Refining a minibinder against an AraC family regulator

The target, an AraC family transcription regulator from Zunongwangia: MKKQMSKEDKMRFDSLCNQIIEIACGNFMFRQDSPGRSDPFDTISLLLNMMSEEIEDSCFNPQQLMEHPELYFVIFLDKEYHISAYTPNTPQILQWDKEYRGRPVSEILSNISVKMLKEELRLNRDKNYRRLLFVDFVIKNIKFYRAFCTVQKMIGSDAHISYVMNVFRFKNKEREGGKRRTTARSSNSEKKESTATKSLVKQVRLYILRNLHKELPSLKELGLIHRTNKTKLKEEFKKMYGITIPRFHMQKRLEKGALLIRTTEIPISIISQKCGFKDHSHFSRKFRLQYGKTPSQYRIENFWSSS

The starting binder, 63 residues in three helices: MDDDMDEIAEKLLEMMKERFKKVGKSIRKAALKVLLKLFAYMGKEKAYEKVLKEYEELEKKYN

In silico complex, binder last:
Amino acid sequence: MKKQMSKEDKMRFDSLCNQIIEIACGNFMFRQDSPGRSDPFDTISLLLNMMSEEIEDSCFNPQQLMEHPELYFVIFLDKEYHISAYTPNTPQILQWDKEYRGRPVSEILSNISVKMLKEELRLNRDKNYRRLLFVDFVIKNIKFYRAFCTVQKMIGSDAHISYVMNVFRFKNKEREGGKRRTTARSSNSEKKESTATKSLVKQVRLYILRNLHKELPSLKELGLIHRTNKTKLKEEFKKMYGITIPRFHMQKRLEKGALLIRTTEIPISIISQKCGFKDHSHFSRKFRLQYGKTPSQYRIENFWSSS
Amino acid sequence: MDDDMDEIAEKLLEMMKERFKKVGKSIRKAALKVLLKLFAYMGKEKAYEKVLKEYEELEKKYN
Repeated sequence: MKKQMSKEDKMRFDSLCNQIIEIACGNFMFRQDSPGRSDPFDTISLLLNMMSEEIEDSCFNPQQLMEHPELYFVIFLDKEYHISAYTPNTPQILQWDKEYRGRPVSEILSNISVKMLKEELRLNRDKNYRRLLFVDFVIKNIKFYRAFCTVQKMIGSDAHISYVMNVFRFKNKEREGGKRRTTARSSNSEKKESTATKSLVKQVRLYILRNLHKELPSLKELGLIHRTNKTKLKEEFKKMYGITIPRFHMQKRLEKGALLIRTTEIPISIISQKCGFKDHSHFSRKFRLQYGKTPSQYRIENFWSSS
Repeated sequence: MDDDMDEIAEKLLEMMKERFKKVGKSIRKAALKVLLKLFAYMGKEKAYEKVLKEYEELEKKYN
């Protein structure tokens, strides 16, 4: 017996086991918070997060050499939202012409993006679920670099770092079997705009999947977040996925519910809450419309038991 | 550090087996797949083989 497991170690093992079960249940948006100790537990949690992202990308578009999100650069903020630190590649990516350390984050983000960042950080959220934000970095006051990111509060010993902004990019879009290259050589602005809109529509889908428990933003709000008008977003989403945005959101909530119903003993009322329903009767009615039976009937008929 | 990872991998597998008593076989099969991939990434061959053996035994019964 090499050493006795501490209470803290037991809690960390339990968290990893929970994460593995969540992935096995198909909850690829589940993310475990890390205390940032750079120890073996953090390494395993990072590997599980990466596996969840890889699986999610494959399920979305498995036949293409797909862009998939990878961590691109990181910006650290203090409690006043001033830039405390960043990864060394950040100035080149954002084409900084001066030092931004110590300056407010509002100098590098659009005003709307700053508001979204601050609101996400102000909310008391479950640490195991973080919203994906689509933000606009301001480049030389003329252009925007649009990216998606996660933000989180740091619980730590460093007084100069209170928040972390993880910024992601897609890669592998140059592959022959992947998504077609942009037609940037074309002088046709309709082609360039259409390609950008399709990329944004995919980001809207990811946003919805990561925020299933929340009410769906209006089409106007989704258009504002993604810098497109609501009519174009609505049309392109349905064209790409064959389903309207509200129906997609409802379908995915019910799919999460059905998975939890057949794979856990969690009470159905709690499952409805985890799926974002305020009213259990509403969940049951929508569930019946999609599956042809009530949640209770579905559990009786579909809950696995082999013993 | 490598020894710590071995101990963590073995303990994680032990604790997952306790969790398997509380979930259905289809979820257990999926969780074993996640463990296979995890231990491959970690380079833990012995833990990987233990999981593979259990996965193959489950496949026989499940089919």

The starting site is a largely hydrophobic helical face of the target, including F13, C17, I20, I21, A24, P40, I44, L47 and M51, with polar D14 and N18 at its edge. The binder's first two helices lie against it. Everything we say about binding is inferred from computed structures, with nothing measured. Each candidate adds substitutions to the baseline, the best binder so far.

1. Once R19Y+A30L+L38I is in the sequence, predicted affinity is far lower. The complex cannot be modelled reliably, so we can only consider what is at stake. Binder R19 forms a salt bridge with target D14, which tyrosine cannot reproduce. Binder A30 sits against target A24, and L38 against target I44, L47 and L48.

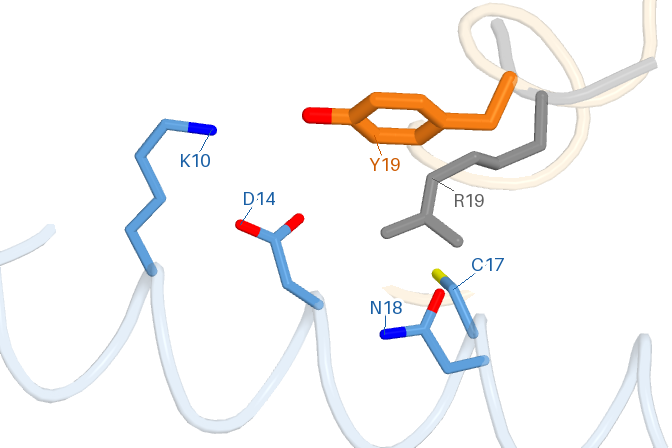
R19Y, laid onto the earlier pose near target K10, D14, C17 and N18, with the old side chain gray, the new one orange and the target blue. In every panel, a dashed line is a polar contact in that particular model; the text counts only contacts that most of the models share.

2. Per the model, M5I+M15I+R19K probably impairs recognition of the target. Binder K19 keeps the positive charge but loses arginine's links to target D14 and N18, suggesting that charge alone is insufficient. Binder I5 gives up target I44, while I15 adds target C17.

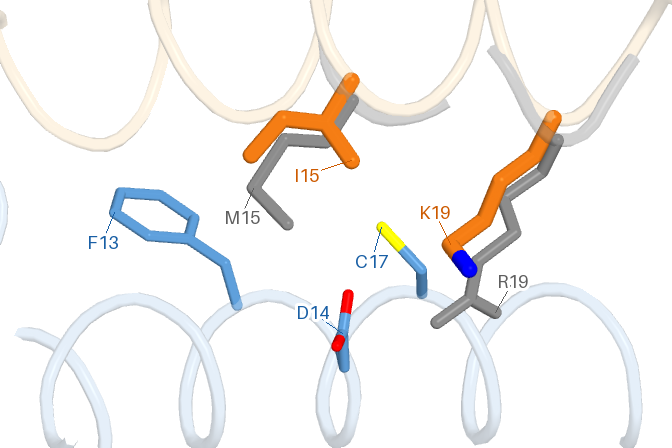
R19K and M15I near target F13, D14 and C17, with the old binder laid onto the new pose.

3. Next is L12F+I27Q+A30V, a large predicted regression from the baseline. No dependable pose emerges. Binder L12 normally nestles against target F13 and I20, where a ring may fit poorly, and I27 offers target C25 a nonpolar surface that glutamine would diminish.

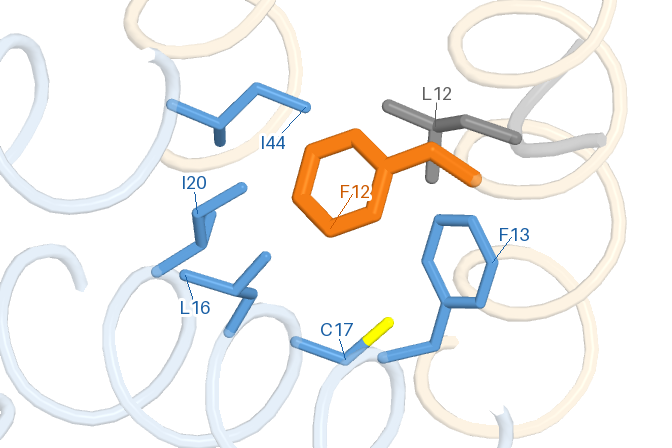
L12F near target F13, L16, C17, I20 and I44.

4. With K37I+Y48F+Y55F, the modelled interface is likely better than the baseline's. The binder shifts, and its third helix engages the target. Binder F48 meets target F76, A85 and I161, and F55 meets target T87 and P88; neither tyrosine made a lasting contact. Binder I37 keeps target M51 and adds V74 and F76. Shedding a charge and two hydroxyls plausibly suits this second, mostly nonpolar patch. We carry all three forward.

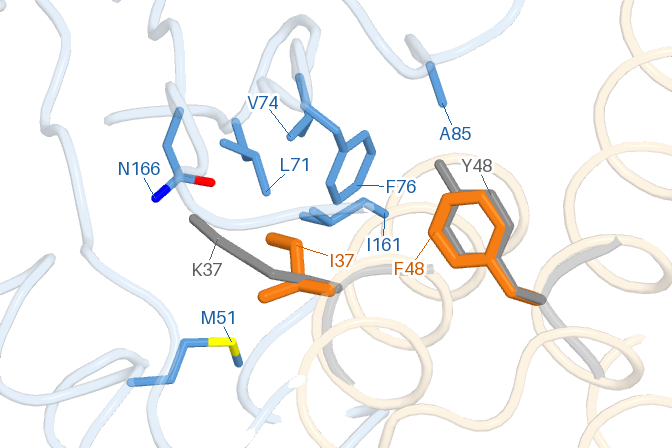
K37I and Y48F near target M51, V74, F76, A85 and I161, with the old binder laid onto the new pose.

5. If the binder takes M16A+L52E+E59F, it is expected to bind less strongly. The pose moves again. Where methionine covered target C17, I20 and I21, the short binder A16 only grazes C17. Binder positions 52 and 59 both let go of target P88, so both patches suffer losses.

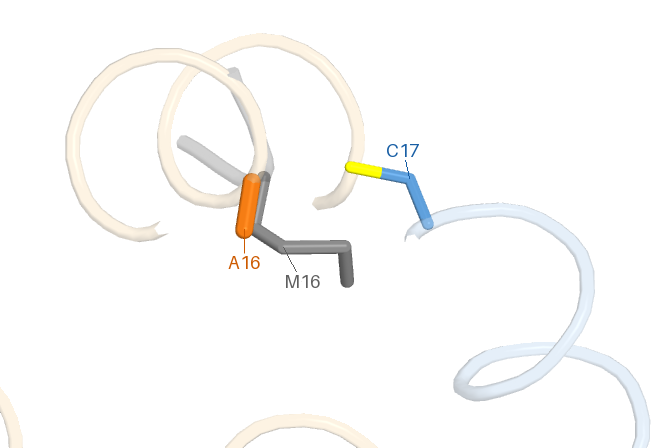
M16A near target C17, with the old binder laid onto the new pose.

6. D2Y+E7L+S26F appears inconsequential for predicted binding. Binder Y2 gains target M5, D9, F13 and F41, binder F26 reaches target E70, and position 7 stays clear of the interface. Extra contacts need not make a better design, and the baseline stands.

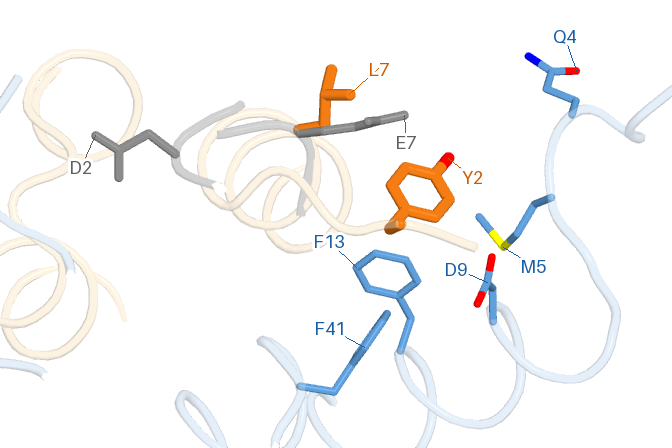
D2Y and E7L near target M5, D9, F13 and F41, with the old binder laid onto the new pose.

7. Once I8V+A30N+Y62N is in place, predicted affinity is higher. Binder N30 still rests on target A24 and now hydrogen-bonds to its backbone, something the side chains of alanine, leucine and valine cannot do. Binder V8 keeps target F13 and P40 and adds I44, while position 62 makes no regular contact. The hydrogen bond may help, but we cannot separate the three. This becomes the baseline.

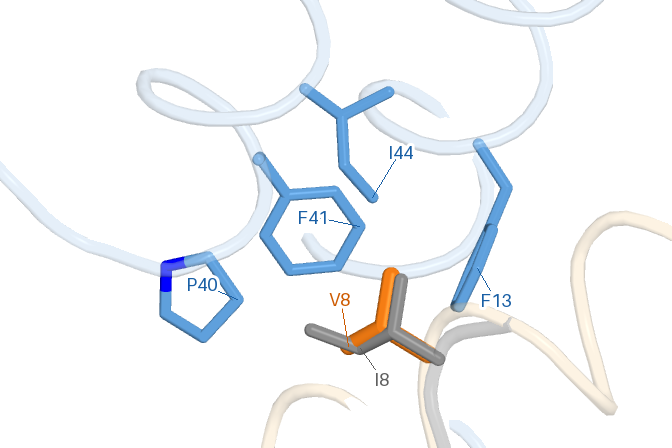
I8V near target F13, P40, F41 and I44.

8. Per the model, M15V+V23Q+E59Y probably weakens recognition. Binder Y59 adds a hydrogen bond to target Q92, V15 adds target C17, and Q23 stays off the target. Binder M16 does lose target I21, as in candidate 2, which also put a beta-branched residue at 15. Otherwise the contacts explain little.

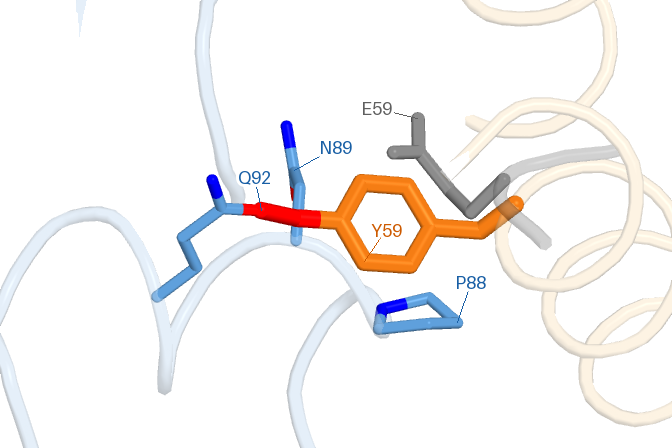
E59Y near target P88, N89 and Q92.

9. M5Y+K33S+Y41Q comes out as a predicted improvement on the baseline. Binder Y5 keeps target P40 and T43, adds W304, and hydrogen-bonds to T43. Binder Q41 trades tyrosine's hydrogen bond with target Q152 for one to the I155 backbone. Binder S33 gives up lysine's bonds to the backbone of target L71 and Y72, an apparently affordable loss. We keep all three.

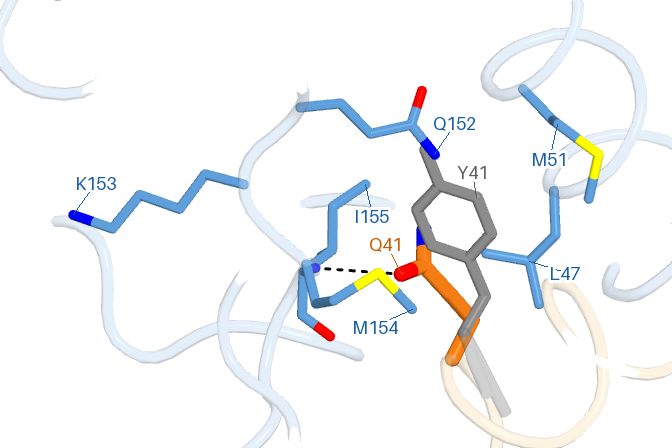
Y41Q near target L47, M51, Q152, M154 and I155.

10. For L12Q+M16L+V34G, the computed interface is likely far worse than the baseline's. The model finds no convincing placement. All three original binder residues touch target I20. Glutamine brings polarity to that hydrophobic centre, and glycine removes a side chain and can destabilize a helix, so either could be responsible.

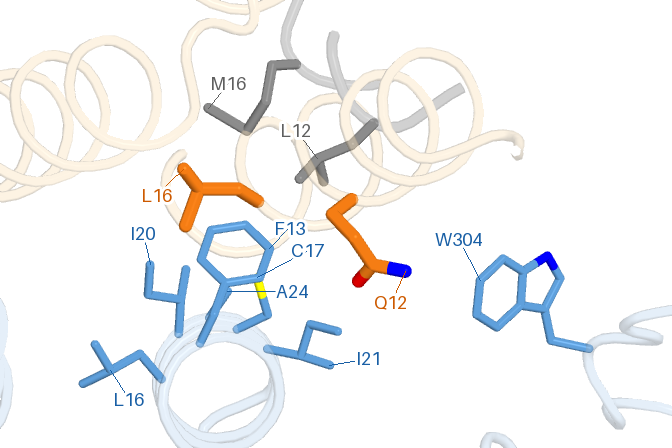
L12Q and M16L near target F13, L16, C17, I20 and I21.

11. If we introduce Y5F+M15I+F55Y, the binder is expected to hold the target less tightly. Binder F5 retains its packing but lacks the hydroxyl that bonded to target T43. Binder Y55 gains a hydrogen bond to target N89, evidently without compensating. Binder I15 again adds target C17, while R19 loses its bond to the target D14 backbone.

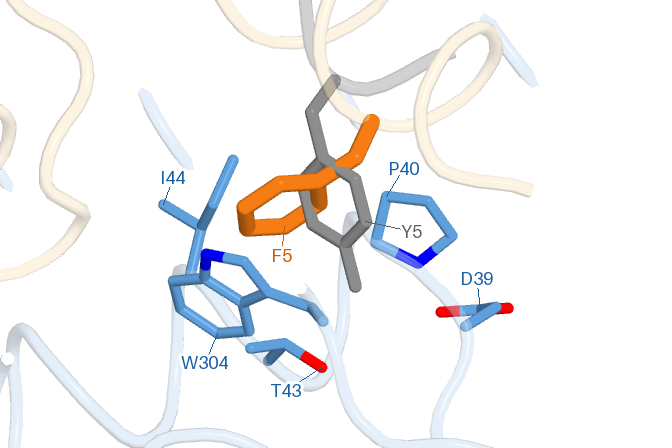
Y5F near target D39, P40, T43, I44 and W304.

12. Y5W+F48L+E59L appears strongly detrimental to predicted binding. Binder L48 loses target F76 and A85 and only brushes I161, suggesting that leucine cannot fill the ring's place. Binder W5 packs like tyrosine but misses the hydrogen bond to target T43. Binder L59 keeps target P88 and N89.

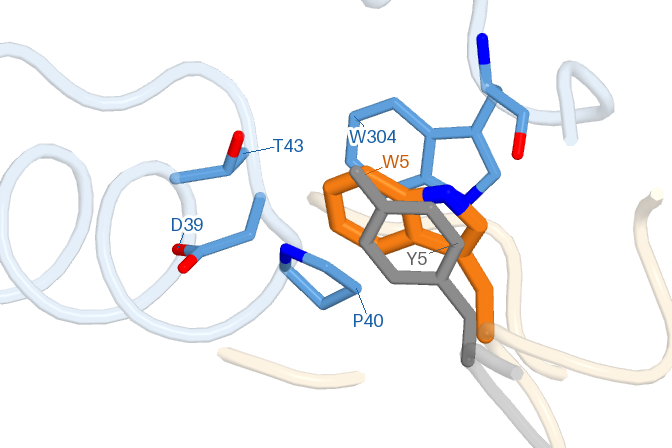
Y5W near target D39, P40, T43 and W304.

13. Once A31L+L36M+F48A is introduced, modelled affinity falls sharply. Binder M36 and A48 both disengage, and as the pose shifts, binder I37 leaves target V74 and F76. Binder L31 settles against target I20 and A24, but that seems poor compensation for abandoning target F76.

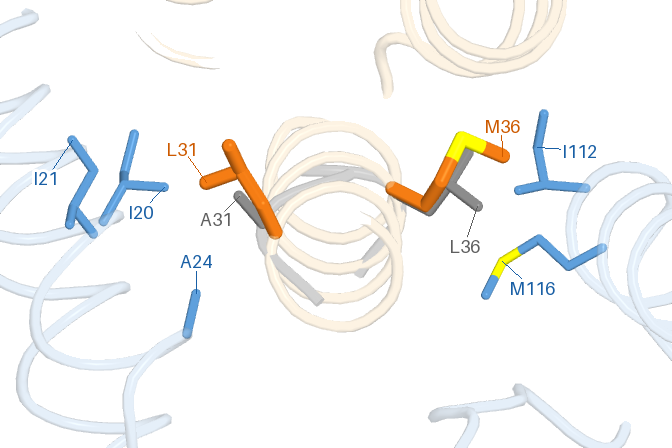
A31L and L36M near target I20, I21, A24, I112 and M116, with the old binder laid onto the new pose.

14. Per the model, M16P+F55L+E56V probably impairs recognition severely. Binder P16 loses all of methionine's contacts, and proline, lacking a backbone NH, probably distorts the first helix: binder V8 and M15 also lose target F13. Binder L55 retains only target P88, which V56 also continues to touch.

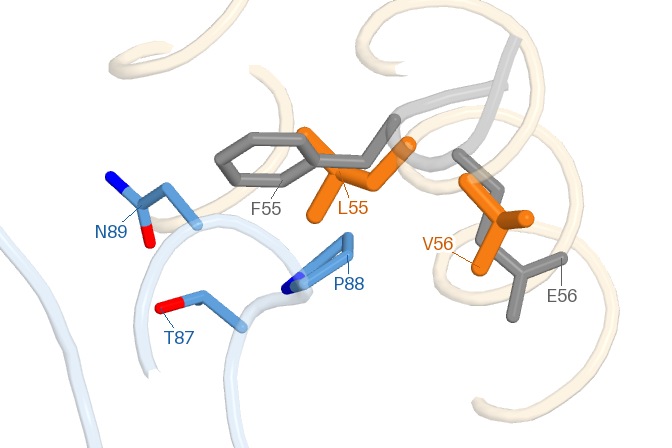
F55L and E56V near target T87, P88 and N89.

15. V34M+L35I+E59V is predicted to be a major step back from the baseline. Binder M34 exchanges target I20 for I55, binder I35 leans on target I20, and V59 keeps glutamate's partners. Elsewhere, binder V8, L36 and L38 lose target P40, F76 and L48 respectively. The longer methionine may disturb the fit, though the contacts hardly explain so large a drop.

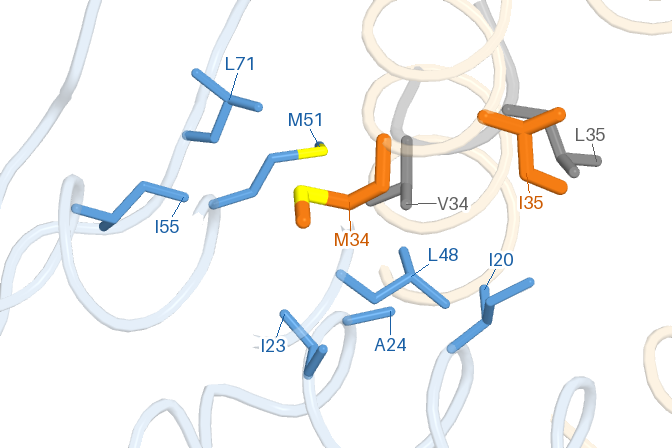
V34M and L35I near target I20, I23, A24, M51 and I55.

16. With Y5R+A40D+F55V, the predicted interface is likely much poorer than the baseline's. There is no trustworthy pose to inspect. Binder D40 would put a charge beside target I161, where burial is probably costly, and the other substitutions remove two aromatic rings that rest on the target.

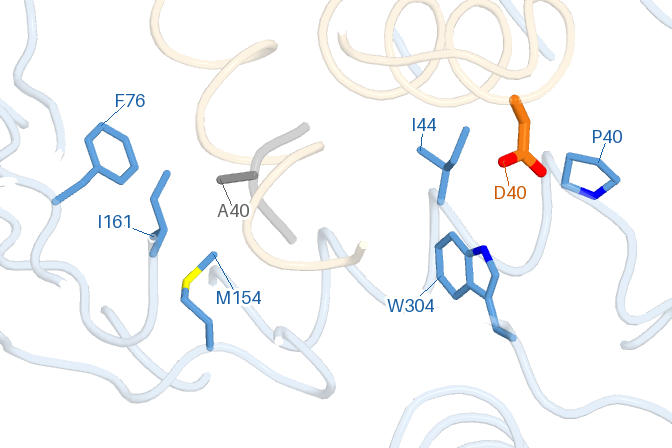
A40D, laid onto the earlier pose near target F76, M154, I161 and W304.

The best design overall is candidate 9, which includes the substitutions from candidates 4 and 7. It is predicted to bind far better than the start, with a confidently modelled interface.

Its sequence: MDDDYDEVAEKLLEMMKERFKKVGKSIRKNALSVLLILFAQMGKEKAFEKVLKEFEELEKKNN

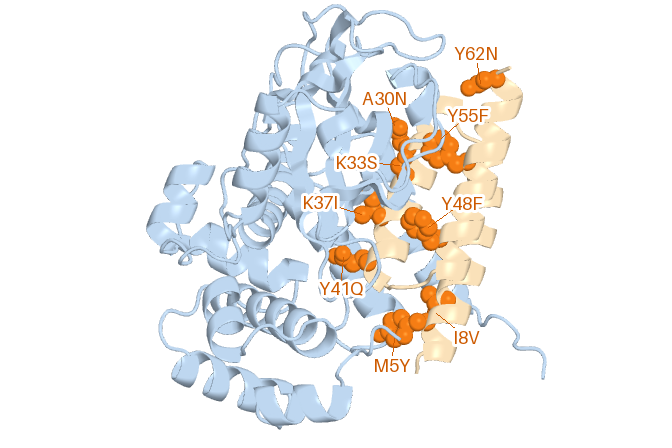
The final complex, with the target pale blue, the binder pale orange and side chains that differ from the start as orange spheres.

So what does this target want? Because substitutions came in threes, our reading of each position is an inference. The predictions favor a hydrophobic centre of binder V8, L12, M15, M16, V34 and L38, over the face bearing target F13, I20 and I44. They favor a second patch too, with binder L36, I37 and F48 on target F76, a small A40 beside target I161, and F55 over target P88.

Around these, they favor precisely placed polar groups: binder R19 to target D14 and N18, Y5 to target T43, and the amides of N30 and Q41 to the backbone of target A24 and I155.

They argue against smaller side chains at binder 16, 48 and 55, beta-branching at 15, glycine or proline within the contact helices, and new charge against the hydrophobic patches. Nor do they reward added contacts for their own sake.